The target was a bacterial protein with an RNase H type-1 domain, and the sequence used may cover only that domain. The site combined helical surface with neighbouring loops and strands, and the binder was a 124-residue nanobody, numbered sequentially along its chain. All structures and binding outcomes here were estimated by computation, and none was measured.

Target sequence: MASTSDGPPTEEVVLYVDGAARGNPGKAGIGVVLRDKRDKVIEEAGQYIGETTNNVAEYRALLEGLKRSLARGVKRVEIFSDSELMVRQINGKYRVKSQSLLHLYMEAMKLLSSLTHWKIAHIPRERNSRADALANMAIDARKGIGARE

Starting nanobody: QVQLVESGGGLVQAGGSLRLSCAASRRIEGPYAMAWFRQAPGKEREFVAKILWGIGITTYGDSVKGRFTISRDKGKNTVYLQMDSLKPEDTAVYYCAAKPGYEGGRELSDYDYWGQGTQVTVSS

Co-folded model of the target and the binder:
Amino acid sequence: MASTSDGPPTEEVVLYVDGAARGNPGKAGIGVVLRDKRDKVIEEAGQYIGETTNNVAEYRALLEGLKRSLARGVKRVEIFSDSELMVRQINGKYRVKSQSLLHLYMEAMKLLSSLTHWKIAHIPRERNSRADALANMAIDARKGIGARE
Amino acid sequence: QVQLVESGGGLVQAGGSLRLSCAASRRIEGPYAMAWFRQAPGKEREFVAKILWGIGITTYGDSVKGRFTISRDKGKNTVYLQMDSLKPEDTAVYYCAAKPGYEGGRELSDYDYWGQGTQVTVSS
């Protein structure tokens, strides 16, 4: 339900993001985990996002994590993703050529540019297990939506 | 290696406008952030605006949002700051700055290259 942002502002977070798709395209979900510098979970969420590609899901996970961070007044973010493509694109090492990804990339860069400091790095999938679990739980929760089994 | 030269400062009445320019000595290639900072007498230098050179994304300090516009012309290798609705509180020396990479860029220590500054004075 509604989470208040009235608590003390969190200046710094470590953000884990993952997008998952069952097919490319396929049923997709995102997972986000916000942790403080002591590795304590501040907030986590999973969300079903409909049918899309894996790369779109990865970007939408990043956008959701950034929006939640900004809503808390976060100024400094260290971001981890198991999408090497997205990480390299955000760092300016790879061009974004797809029109659907370009829009998401530009929105992400806008949000990142409002932060005092940010860094994004690639991590192996096994080190992103909680965000991956949240994304997959969100997809699973949407199976049978609108069905009366 | 990169020299930055500001121009366009001067005296202007409150409510007026000025446009600052910052020319870089070399063609800017790759992911660079370009910014304007300002320093009023007796105060610390503060962030005004930033633009990501390659993709054109802009960000502003709270005190200037809605009144100032940062832009760039890649062909002229120049960054601009259009300042509208000027207030006496905008009186400061304005500095152009540059750094490689898109990360960070709101703090003084993030920037590798600085111009010598241009004075803007807003009279009431």
């Amino acid at each position: 339900m509604a989470s208040t942002s009235d608590g003390p502002p969190t200046e710094e977070v470590v953000l884990y993001v993952d997008g998952a798709a069952r097919g490319n395209p396929g049923k997709a979900g995102i997972g986000v985990v916000l942790r403080d510098k002591r590795d304590k979970v501040i907030e986590e969420a999973g969300q079903y996002i409909g049918e899309t590609t894996n790369n779109v899901a990865e970007y939408r996970a990043l956008l959701e994590g950034l929006k939640r961070s900004l809503a808390r007044g976060v100024k400094r973010v260290e971001i981890f993703s198991d999408s090497e493509l997205m990480v390299r694109q955000i760092n300016g090492k790879y061009r974004v050529k797809s029109q659907s990804l370009l829009h998401l990339y530009m929105e992400a860069m806008k949000l990142l540019s409002s932060l005092t400091h940010w860094k994004i790095a690639h991590i192996p999938r096994e080190r992103n297990s909680r965000a991956d679990a949240l994304a997959n739980m969100a997809i699973d929760a949407r199976k049978g939506i609108g069905a009366r089994e | 290696q990169v020299q930055l030269v500001e121009s366009g400062g001067g005296l202007v009445q409150a409510g007026g406008s000025l446009r600052l320019s910052c020319a870089a000595s070399r063609r800017i290639e790759g992911p660079y952030a370009m910014a304007w900072f300002r320093q009023a007498p007796g105060k610390e230098r503060e962030f005004v605006a930033k633009i990501l050179w390659g993709i054109g994304i802009t960000t502003y300090g709270d005190s200037v949002k809605g009144r100032f516009t940062i832009s760039r012309d890649k062909g002229k290798n120049t960054v601009y700051l259009q300042m509208d609705s000027l207030k006496p509180e905008d009186t400061a020396v304005y500095y152009c700055a540059a750094k490689p990479g898109y990360e960070g860029g709101r703090e003084l220590s993030d920037y590798d290259y600085w111009g010598q500054g241009t004075q803007v004075t807003v009279s009431s």

On the target, the site took in helical residues I90, N91, Y105, M106, M109, K110, S113 and S114, loop residues G92, K93, L115 and T116, and strand residues R76 and H117 to I120. The starting nanobody, which served as the first working design, could not be placed reliably on the target. Every swap below was made in the binder.

For the E103W variant, in CDR3, the interface with the target was predicted to be worse than that of the working design. A bulky aromatic ring had replaced a flexible, negatively charged side chain. Neither version had a dependable pose, so no contact could explain the decline, and the swap was dropped.

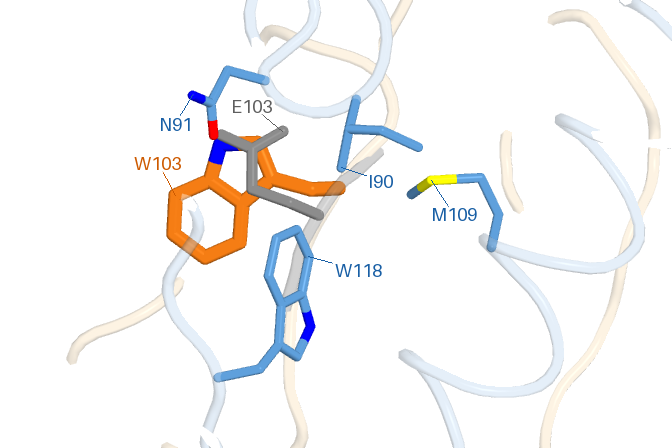
E103W near target I90, N91, M109 and W118, with the old binder laid onto the new pose, the old side chain gray, the new one orange and target residues blue. Here and below, any dashes link polar atoms that lie close in one sampled model; the text follows the consensus of the predictions, so the two can differ.

After I55M, in CDR2, modelled binding moved downward. Methionine is hydrophobic like isoleucine, but longer, unbranched and more flexible. With the docking still uncertain, the cause remained open, and I55 stayed.

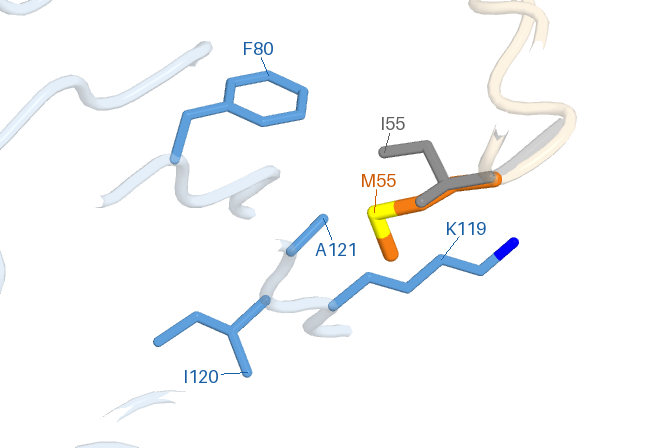
I55M near target F80, K119, I120 and A121, with the old binder laid onto the new pose.

In the presence of E103Y, predicted binding appeared diminished, again without a trustworthy pose. Tyrosine and tryptophan had now both fared worse than glutamate, suggesting that this CDR3 position preferred a charged or slimmer side chain to a ring. E103 was retained.

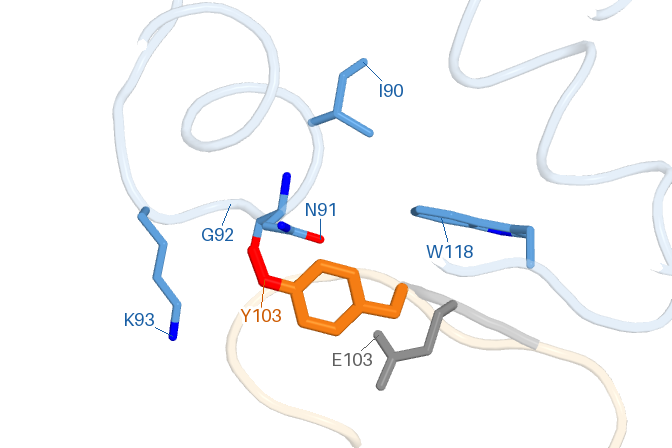
E103Y near target I90, N91, G92, K93 and W118.

Following K50Q, in CDR2, the complex was computed to be less stable. Glutamine kept the position polar but removed its positive charge. No reliable contacts were available to show whether that mattered, and the swap was discarded.

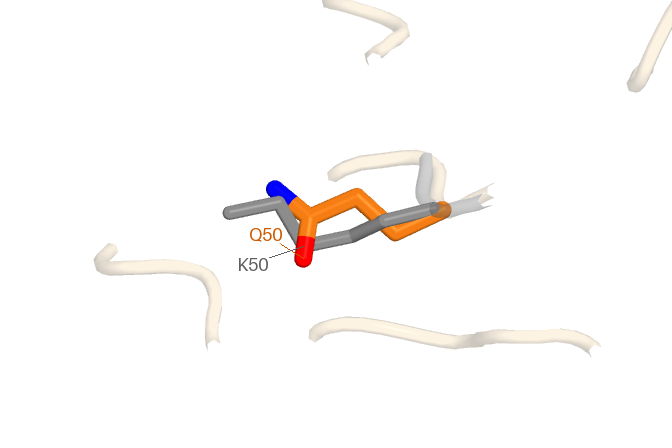
K50Q, with the old binder laid onto the new pose and no target residue close enough to draw.

Swapping in K50R+Y102R left the nanobody a weaker predicted binder. The pair kept the positive charge at position 50 and traded an aromatic ring in CDR3 for another positive charge. The pose remained unsettled and the effects could not be separated, so the starting sequence stood.

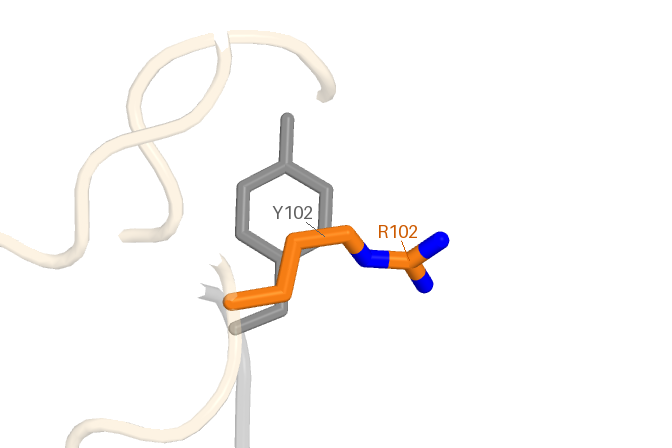
Y102R, with the old binder laid onto the new pose and no target residue close enough to draw.

For the P31N variant, in CDR1, the modelled interface improved. The nanobody now took a definable pose, although N31 itself made no consistent contact with the target. Proline restricts the backbone and lacks an amide hydrogen, so asparagine may have helped indirectly by letting the loop adopt another shape. P31N entered the working design.

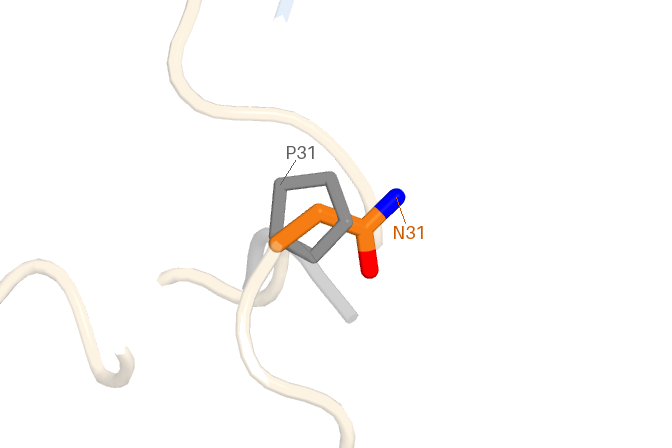
P31N, with no target residue close enough to draw.

With T59F, in CDR2, predicted binding fell sharply. T59 had rested against target S113, whereas the phenylalanine variant could not be docked with confidence. A large, nonpolar ring was probably a poor fit where a small, polar side chain had met the helix. T59 was kept.

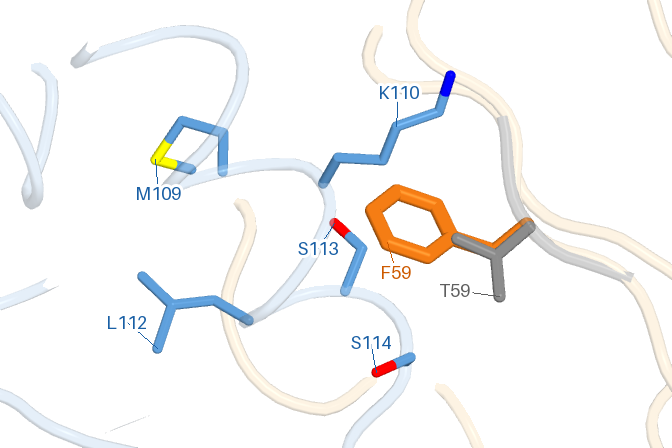
T59F near target M109, K110, L112, S113 and S114, with the variant laid onto the earlier design's pose.

In the presence of G104S, in CDR3, computed binding appeared essentially unaffected. Glycine had only grazed target W118. Serine lay against target H117 and hydrogen-bonded both to it and to the backbone of W118. Added contacts need not bring a net gain, since polar groups must give up water to pair and serine allows less backbone freedom than glycine. The working design kept G104.

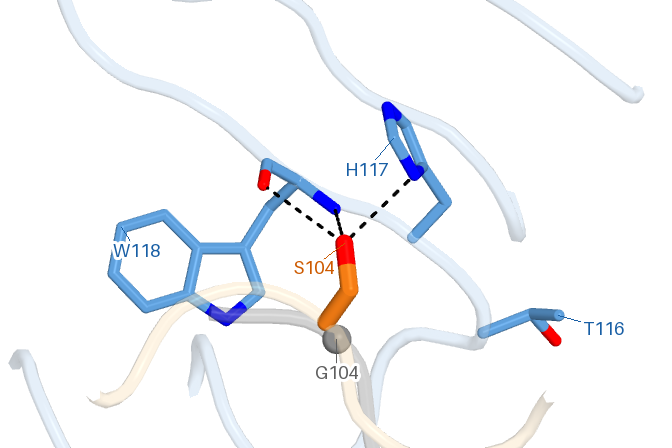
G104S near target T116, H117 and W118.

Following G104L, the complex was predicted to be less stable. The light touch of glycine on target W118 gave way to an uncertain pose. Taken with the serine result, this suggested room beside the target strand for a small side chain, but not for a bulky hydrophobic one. Leucine was rejected.

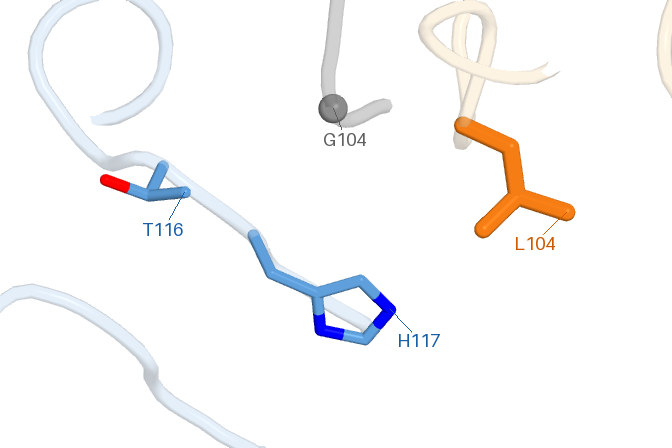
G104L near target T116 and H117.

Swapping in I28P+I57L made the nanobody a stronger predicted binder. Position 28, in CDR1, had no lasting target contact as either residue. In CDR2, I57 had packed against target M106, M109 and K110, while L57 kept M109 and K110 but left M106. Leucine may have sat more comfortably on the helix, or proline may have stiffened CDR1, but the contacts did not explain the gain and neither swap was tested alone. Both were carried forward.

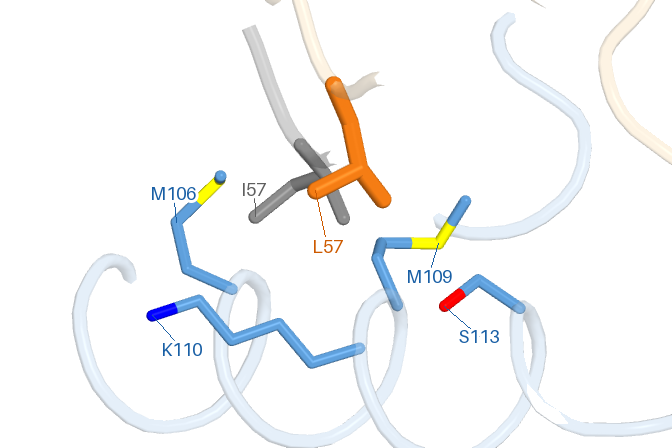
I57L near target M106, M109, K110 and S113.

For the I55V variant, the modelled interface was far worse. I55 had nestled against target Y105, M106 and M109, a hydrophobic patch on the helix, and with valine no reliable pose remained. Valine is just one carbon smaller, so the patch probably needed the full reach of isoleucine. The earlier decline with methionine, though seen in an undocked design, hinted that shape mattered as well as size. I55 stayed.

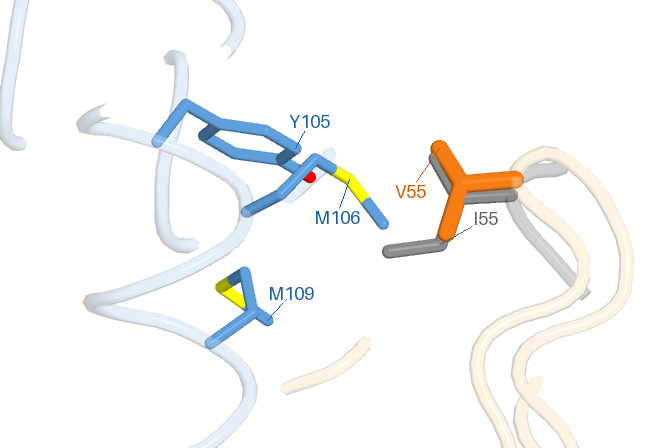
I55V near target Y105, M106 and M109.

After P100Y, in CDR3, predicted binding moved strongly upward. Proline had made no persistent target contact, and tyrosine only brushed target K93. An aromatic ring can lie favorably along a lysine side chain, but so faint a contact hardly accounted for so large a gain. Removing proline may also have let CDR3 settle better against the target. P100Y joined the working design.

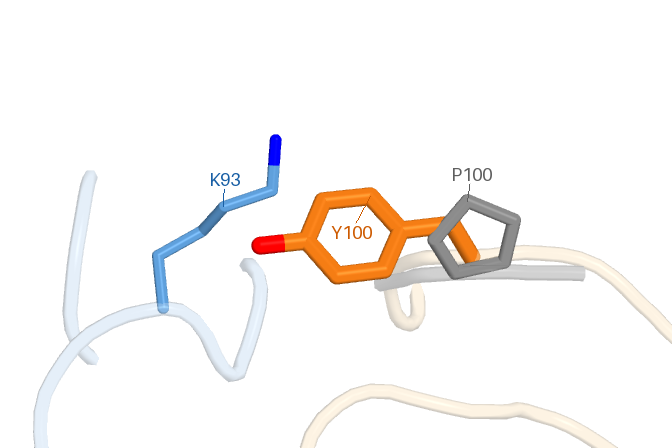
P100Y near target K93.

In the presence of I55V+Y102H, computed binding appeared greatly diminished. I55 had still covered target Y105, M106 and M109. Y102 had packed against target N91, G92, M109 and W118, with a hydrogen bond from its backbone to that of N91. Shrinking both side chains left the pose unresolved. Since I55V had already been damaging alone, this step could not reveal the part played by histidine, and neither swap was kept.

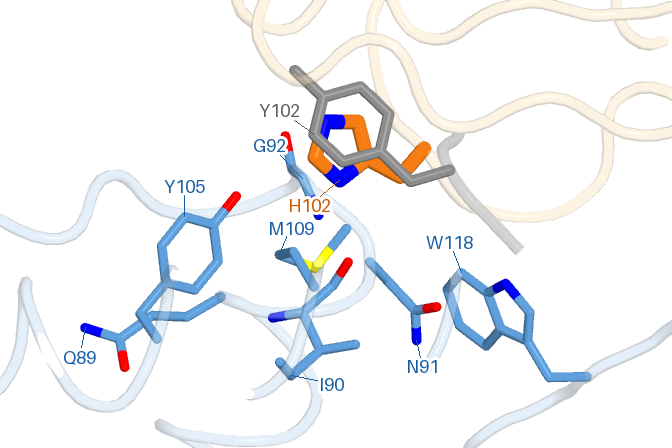
Y102H near target Q89, I90, N91, G92, Y105, M109 and W118.

Following L57M+D110E, the complex was predicted to be far less stable. L57 in CDR2 had leaned on target M109 and K110, and D110 in CDR3 had hydrogen-bonded to target H117. The variant had no dependable placement. Each swap preserved chemical character but lengthened the side chain, which may have upset the packing, the hydrogen bond or both. The pair was set aside.

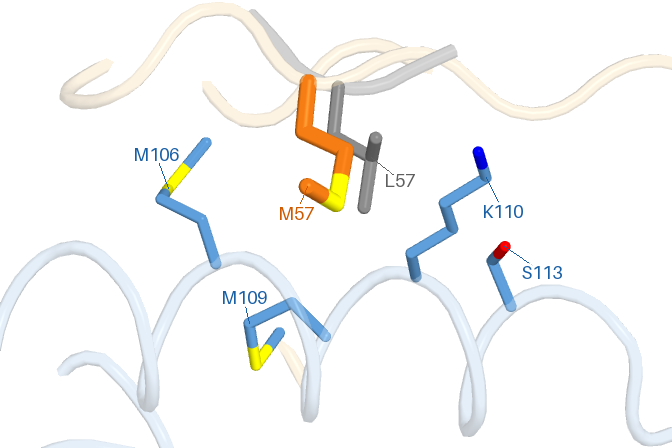
L57M near target M106, M109, K110 and S113.

Swapping in Y102H alone left the nanobody a much weaker predicted binder. The packing of Y102 against target N91, G92, M109 and W118 gave way to an indeterminate pose. Histidine has the same backbone atoms for bonding to N91, so the loss probably arose from its smaller, more polar ring covering this surface poorly. The decline with the pair containing Y102R was consistent with that reading. Y102 was retained.

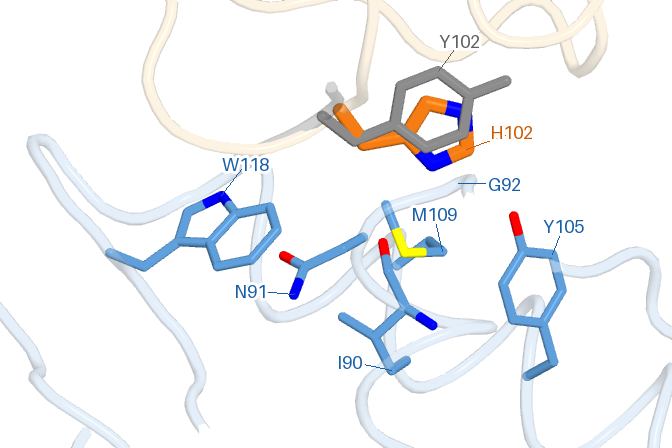
Y102H near target I90, N91, G92, Y105, M109 and W118.

The best design overall carried I28P+P31N+I57L+P100Y. It was predicted to bind far better than the start, with moderate confidence in its interface.

Final nanobody: QVQLVESGGGLVQAGGSLRLSCAASRRPEGNYAMAWFRQAPGKEREFVAKILWGIGLTTYGDSVKGRFTISRDKGKNTVYLQMDSLKPEDTAVYYCAAKYGYEGGRELSDYDYWGQGTQVTVSS

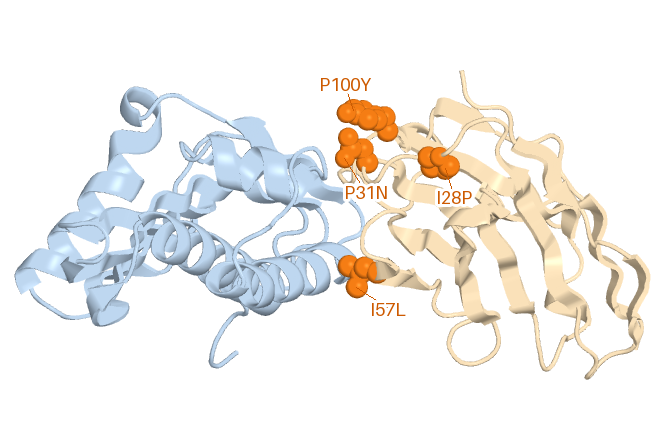
The final complex, with the target pale blue, the binder pale orange and the side chains that differ from the start shown as orange spheres.

The predictions favored a binder that met the target helix with closely fitted hydrophobic side chains: I55 against Y105, M106 and M109, and L57 against M109 and K110. Beside them, binder position 102 called for a large aromatic residue, with tyrosine spanning target N91, G92, M109 and W118.

Along the target strands, the favored contacts were largely polar and came from CDR3. Binder E103 packed against W118 and K119 and hydrogen-bonded to the backbone of I120, while G104 paired backbone to backbone with W118 and D110 hydrogen-bonded to H117. Binder E107 formed a salt bridge with target R76, and R106 bonded to the backbone at S113 and T116, although neither binder position was varied.

Away from the main contacts, the predictions preferred asparagine at binder position 31 and tyrosine at 100 over proline. They argued against valine or methionine at 55, histidine at 102, bulky rings at 59 and 103, leucine at 104, glutamine at 50, and lengthening 57 and 110 together.